Designing a minibinder against a bacterial ASCH domain

A tryptophan sits just beyond a run of prolines in a long loop of our target, a bacterial ASCH domain-containing protein. Around this ring, the site combines hydrophobic side chains, loop backbone and acidic residues. The binding effects discussed here, like the structures behind them, are predicted by computation and have not been measured.

The target sequence: MDEPTPTDQEQSRRDRAIAAFWADARIRGKLNRIEVYAGGQVSDTLPPPAWSFGDEDDPATADRLLELVLDGRKTATASAYRDYEEEARQRGPGPGDDGPGDTLTRAGVDLDLALPEPGLLSIILDGAGQPRALVRITDVQVCRFADVTEEHARLEGEGDQSLEEWRAVHRDAFAATAPHGEPVDDDTLVVLERFEVLVPASARRAARRHT

The starting binder, a helical miniprotein of 70 residues: SDESDVTRALIERVRRYYRAAQGEGKGYFNPRSPYFAQRWAFKRVLADTDDEDDRERLRAIQRFHRLDAD

Structure prediction before any mutation:
Amino acid sequence: MDEPTPTDQEQSRRDRAIAAFWADARIRGKLNRIEVYAGGQVSDTLPPPAWSFGDEDDPATADRLLELVLDGRKTATASAYRDYEEEARQRGPGPGDDGPGDTLTRAGVDLDLALPEPGLLSIILDGAGQPRALVRITDVQVCRFADVTEEHARLEGEGDQSLEEWRAVHRDAFAATAPHGEPVDDDTLVVLERFEVLVPASARRAARRHT
Amino acid sequence: SDESDVTRALIERVRRYYRAAQGEGKGYFNPRSPYFAQRWAFKRVLADTDDEDDRERLRAIQRFHRLDAD
């Protein structure tokens, strides 16, 4: 009989912390439209996706960007559209799709890219994997890299909040994580998300002061 | 077991697929598929669930996470 590994114990602690945060955040976030699951208790609900900014090897970045969210300065984020395409390609159409075959491909229309949608919730983790904020997507836009606006760059809250700095940072970041080593150019598609902070209330209030 | 136990079991199945779908997700500005993983996990569990009452519970959980402002 094998003992649980340290990674298994850490994951269990994180899962419990996320579940506890979610139970409290539903109340604090005034999610009055949340229907109780049929026959279930409030504690039995599934938490929203939990993730951190940055990657596993850079907890300082996760902490820094989360601090911007908690200070109300960051209410937008961006990702590369090709990452959604690559993920969808690797997993295929998924169970229950009605196409003539599960491998059928068209210019992005036949794949479930699972793009973000307004109304979706996320729990933002700090660099230690602890849940710190509940956010809700309020707007999603897909556009060319060259078409990202000064307003979006300002809402991301990084650095001097200029479009020029935003482009420099994101060109490097998107190139570094490109699935096939693709460069970033003016026509590279990006997925822009705006979000509001629901919890903690201090972050929600701070965000309103910056608008 | 009662409805609460059934709901917990369905949620746990979704969570397992969600973690599997995330893989080794990384990326400072490339949040690989937190939304894909969630939607895919529900599709997987629904595809593997024959009981219509359980399927209805899964759809209710899925709707729960699509909040509209009031």

At the outset, the binder's first helix lies against target Asp44, Thr45 and Leu46. Its second helix runs past the tryptophan, Trp51, toward target Glu87 and Asp112, and its third meets target Tyr37 and Leu46. Each variant is compared with the parent, meaning the best design so far, and replacements always refer to the binder.

We begin in the second helix with Y35R, which is expected to help. The binder's tyrosine rests against target Pro116, Leu120 and Ile137 and hydrogen-bonds to Ser122. Arginine keeps Leu120, adds Pro49, hydrogen-bonds to Tyr84 and forms a salt bridge with Glu193. Its likely advantage is a long aliphatic stem that suits the hydrophobic surface while delivering a positive charge to an acid. This variant becomes the parent.

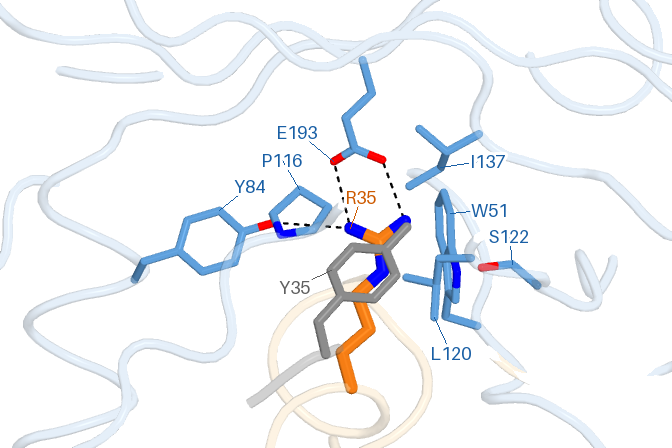
Y35R, with the old side chain in gray, the new one in orange and target residues, including Tyr84, Leu120 and Glu193, in blue. These views use one predicted model apiece and draw its polar contacts as dashes; the discussion ignores those that don't recur across predictions.

Together, W40S in the second helix and H65N in the third are expected to hurt. Binder position 40 trades a ring contact with target Pro95 for hydrogen bonds to Glu87 and Arg91. Asparagine at 65 preserves the histidine's hydrogen bond to the target's Leu46 backbone, but loses its packing with Leu46 and Pro48 and its backbone pairing with Leu121. The binder also moves. Smaller side chains may cover too little surface, though we cannot blame either one separately.

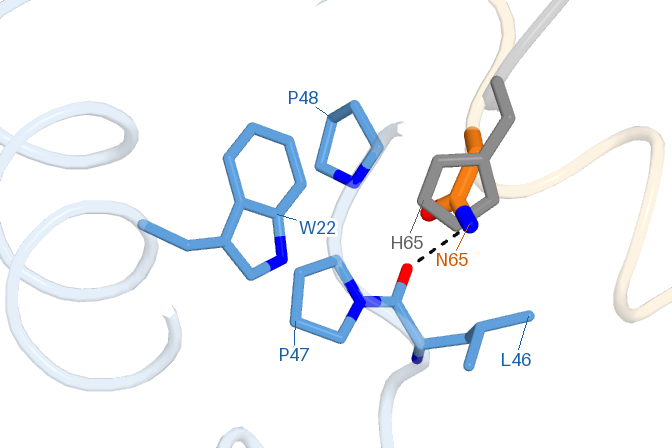
H65N beside target Leu46, Pro47 and Pro48.

For I61L, in the third helix, little change is expected. Isoleucine lies against target Tyr37, whereas its isomer leucine only grazes Ala38. That particular contact with the ring seems dispensable, and the parent stays.

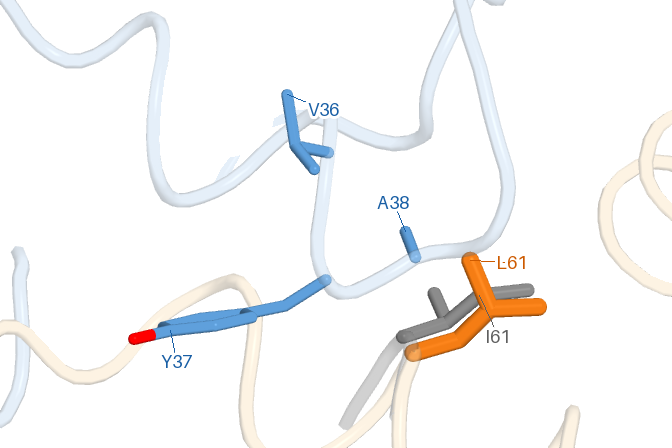
I61L near target Tyr37 and Ala38.

F36R, in the second helix, is also expected to make little difference. The binder's phenylalanine spreads across target Glu87, Ala88, Arg91 and Asp112 through Ala114. Arginine retains Glu87, Arg91 and Ala114 but forms no salt bridge. Its stem apparently substitutes for the ring, while its charge goes unused despite the nearby acids.

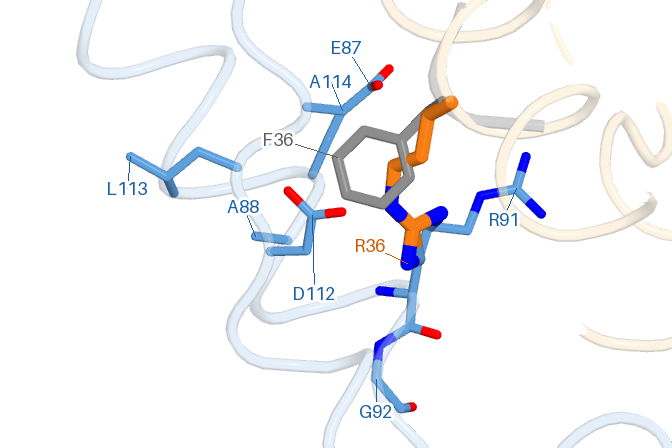
F36R among target Glu87, Arg91, Asp112 and Ala114.

A turn farther along, R39K is expected neither to help nor to hurt. Both side chains touch target Ala114, but lysine exchanges the arginine's salt bridge with Asp112 for a hydrogen bond to the Leu111 backbone. The trade looks even, so Arg39 remains in the binder.

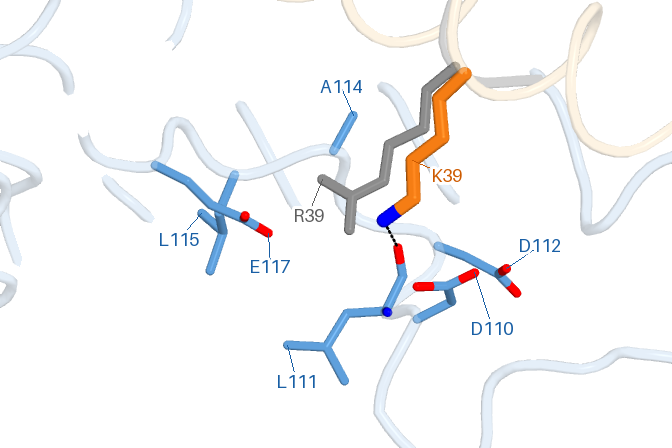
R39K next to target Leu111, Asp112 and Ala114.

With F29N, in the loop before the second helix, the expected binding stays about level. Phenylalanine lies along target Ser52, Asp55 and Glu56. Asparagine still meets both acids and hydrogen-bonds to Ser52. This polar stretch seems to have no special need for an aromatic partner, but the replacement is not adopted here.

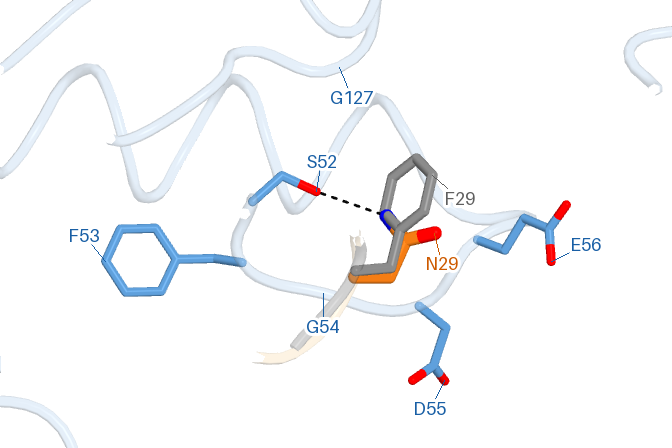
F29N alongside target Ser52, Asp55 and Glu56.

Back at the end of the third helix, H65M is expected to hurt. Methionine still touches target Leu46, but the hydrogen bond to that residue's backbone disappears, along with the Pro48 contact and the Leu121 pairing. Binder Phe64 also leaves target Trp22. Methionine has no side-chain donor, so an unsatisfied backbone group is plausibly part of the cost.

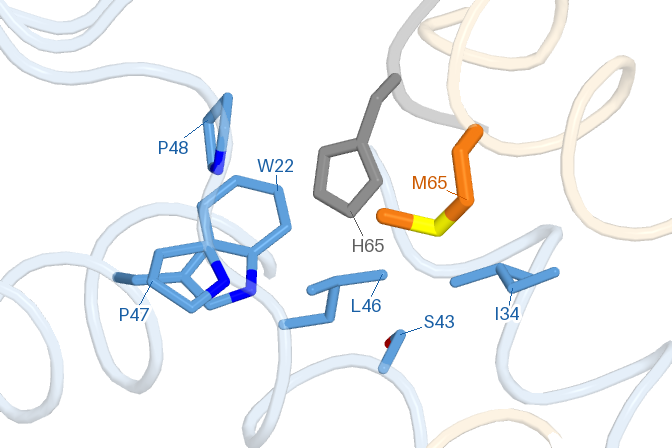
H65M with target Trp22, Leu46 and Pro48.

S33G removes a side chain from the second helix, with no real effect expected. The serine's hydrogen bond to target Arg91 goes, and glycine only brushes Glu87. Meanwhile, binder Arg32 picks up contact with Glu87, which may compensate. The parent is unchanged.

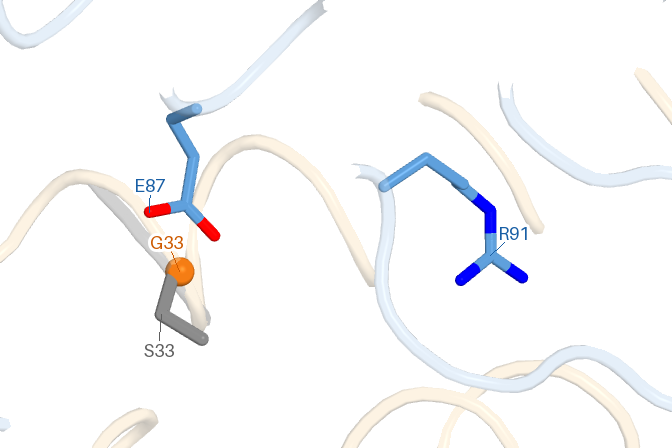
S33G facing target Glu87 and Arg91.

In the binder's tail, L67I is expected to be neutral. Leucine touches target Pro118 and Gly119. Isoleucine instead reaches Leu31, Leu121 and Arg136, and its backbone hydrogen-bonds to Gly119 and Arg136. The contacts look richer and do not explain the flat result. Leucine stays.

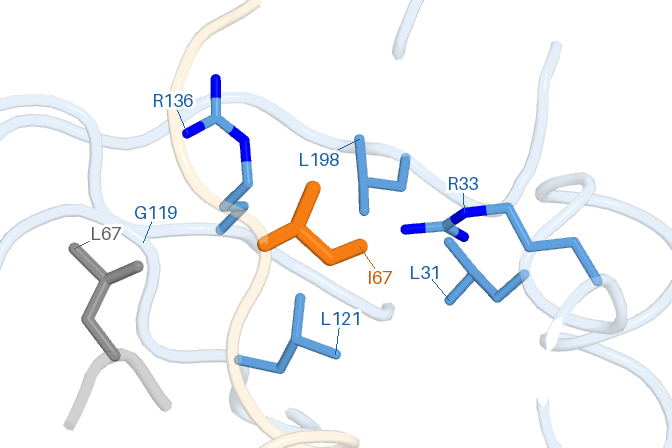
L67I near target Leu31, Gly119, Leu121 and Arg136, with the old binder superimposed on the new pose.

At the start of the second helix comes P31K, and we expect it to help. Proline simply rests on target Trp51. Lysine keeps that contact while adding hydrogen bonds to Thr77 and Ser79 and a salt bridge with Glu193. As at binder position 35, a long basic side chain seems to pay off by crossing a nonpolar surface to reach polar partners. The parent now carries both Lys31 and Arg35.

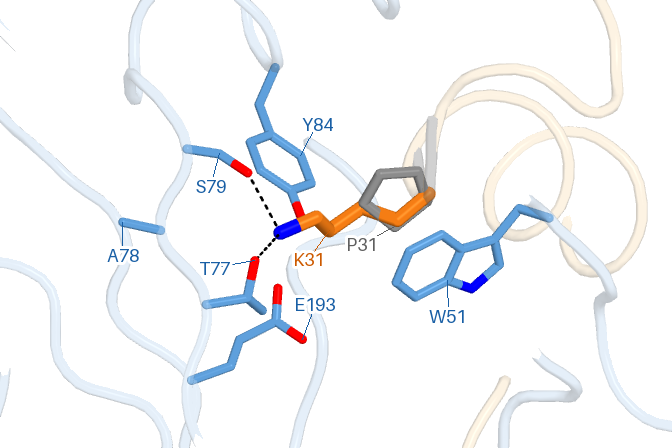
P31K with target Trp51, Thr77, Ser79 and Glu193.

Y28F takes a hydroxyl from the loop before that helix and is expected to hurt. The ring still meets target Arg14 and Leu125 and gains Gly129, but the hydrogen bond to Asp15 is lost, as is some of the backbone bonding to Ser52. In this pose, added packing apparently fails to repay the polar losses.

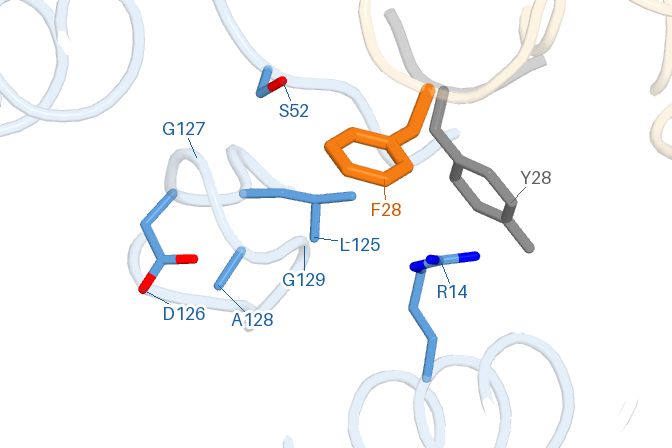
Y28F near target Arg14, Ser52, Leu125 and Gly129.

F64I, in the third helix, leaves expected binding much as it is. The phenylalanine's contacts with target Trp22 and Leu121 give way to an isoleucine contact with Ser43, and binder Lys31 loses its bridge to Glu193. Small gains elsewhere may offset this, but the contacts offer no clear explanation. Phenylalanine is retained.

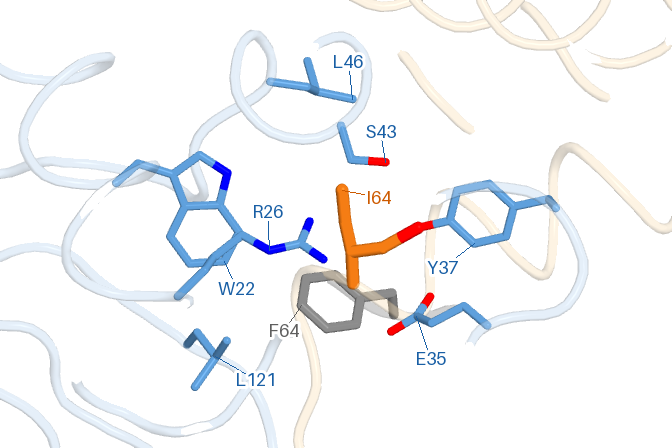
F64I among target Trp22, Ser43 and Leu121.

The loop replacement N30P is expected to hurt. Neither asparagine nor proline makes more than glancing contact around target Trp51 and Ser52. However, the binder repositions, and its Tyr28 loses target Arg14 and the backbone bonds to Ser52. Proline restricts the main chain and lacks an amide hydrogen, so the damage may come through the shape of the loop.

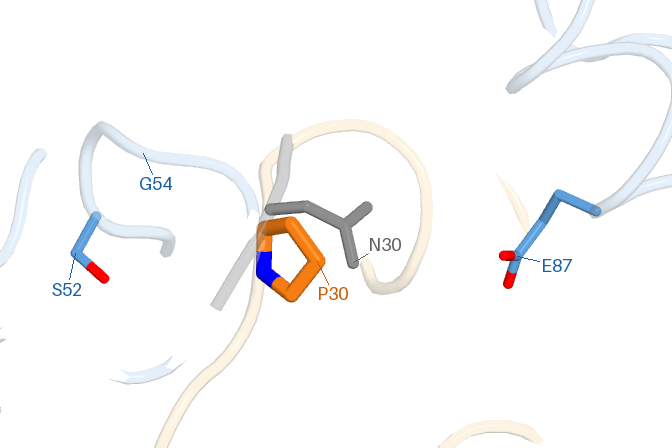
N30P beside target Ser52 and Gly54.

Q38K, in the middle of the second helix, is expected to hurt badly. Glutamine hydrogen-bonds to the backbone of target Pro47 while lying against Pro49, and lysine keeps only the latter contact. Binder Ile11, Phe64 and Arg66 also lose packing against target leucines, and new salt bridges elsewhere do not rescue the variant. The proline run probably calls for a well-placed neutral amide, with no acid there to balance a lysine.

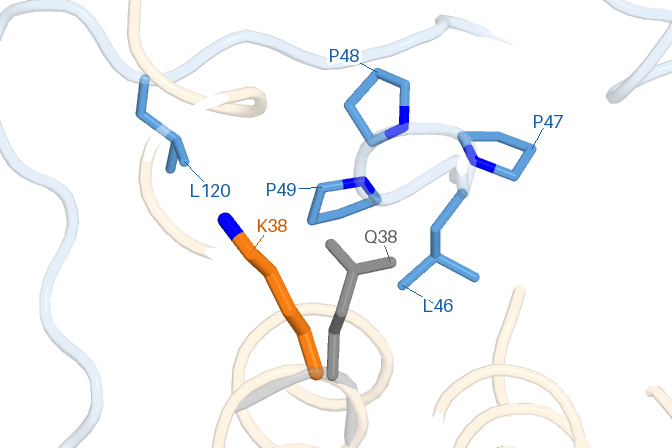
Q38K against target Pro47, Pro48 and Pro49.

The pair R32H and R35F, both in the second helix, is expected to hurt. Histidine keeps the contacts with target Asp83 and Tyr84 and adds Glu87. Phenylalanine touches Pro49, Leu120 and Ser122, but gives up the Tyr84 hydrogen bond and the Glu193 salt bridge. The binder shifts, and its Lys31 lets go of target Thr77 and Ser79. This fits the earlier preference for arginine over a ring at 35, although the histidine may contribute too.

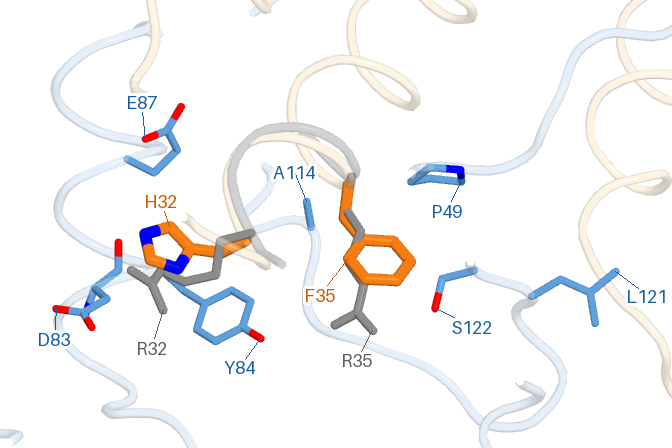
R32H and R35F with target Pro49, Asp83, Tyr84 and Glu87.

Combining F29N in the loop with H65Q in the third helix is expected to help. Binder Asn29 has no lasting target contact. Gln65 keeps the hydrogen bond to the target's Leu46 backbone and restores the Leu121 pairing, absent since P31K. As the binder resettles, its Tyr28 leaves target Arg14 and Ser52, and its Asn30 bonds to the backbone of target Gly54 and Asp55. F29N alone was neutral in an earlier parent, but H65Q is never tested alone, so the credit belongs to the pair. Both enter the parent.

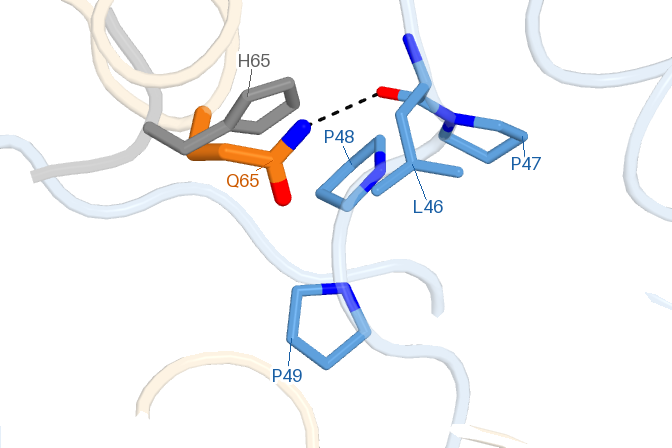
H65Q beside target Leu46, Pro47 and Pro48.

On this parent, Y28F and N30P together are expected to hurt severely. Binder Tyr28 now only skims target Glu56, and the phenylalanine ends up against Glu86, Gln90 and Pro179. Proline forfeits the hydrogen bonds from binder Asn30 to target Ser52, Gly54 and Asp55. The loop seems to lose its polar attachment. Each replacement was unfavorable alone, and their shares here cannot be separated.

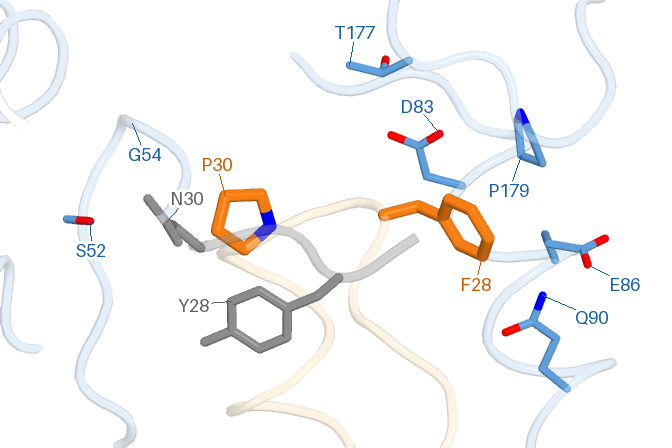
Y28F and N30P with target Ser52, Gly54, Glu86, Gln90 and Pro179.

The best design overall therefore carries F29N, P31K, Y35R and H65Q. It is predicted to bind far better than the starting design, and its interface is modelled with confidence.

The final sequence: SDESDVTRALIERVRRYYRAAQGEGKGYNNKRSPRFAQRWAFKRVLADTDDEDDRERLRAIQRFQRLDAD

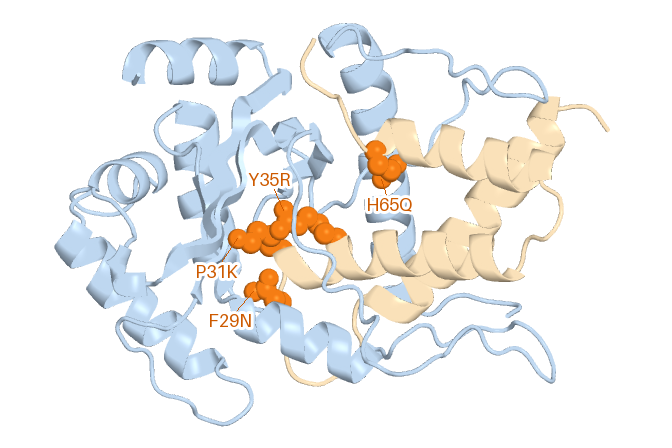
The final complex, with the target in pale blue, the binder in pale orange and the side chains that differ from the start as orange spheres.

What does this target want? The predictions favor long, basic side chains at binder positions 31 and 35. In the final model both lie against target Trp51, with the lysine reaching Thr77 and Ser79 and the arginine reaching Glu193. They also favor neutral hydrogen bonding to the target's loop backbone, from Gln38 to Pro47, Gln65 to Leu46, and Asn30 to Gly54 and Asp55.

Around these positions, binder Ile11, Val14 and Phe42 cover target Leu46, while binder Arg32, Arg39, Lys43 and Arg66 pair with target acids, although most of these side chains are never varied alone. Binder positions 29, 33, 36, 39, 61, 64 and 67 each tolerate the single replacement tried.

The predictions argue against lysine at binder position 38, proline at 30, phenylalanine at 28, methionine at 65 and a return to a ring at 35. Less certainly, they discourage shrinking positions 40 and 65 together. Positive charge is favored where it can reach a suitable partner, and it is no substitute for a hydrogen bond to the target's backbone.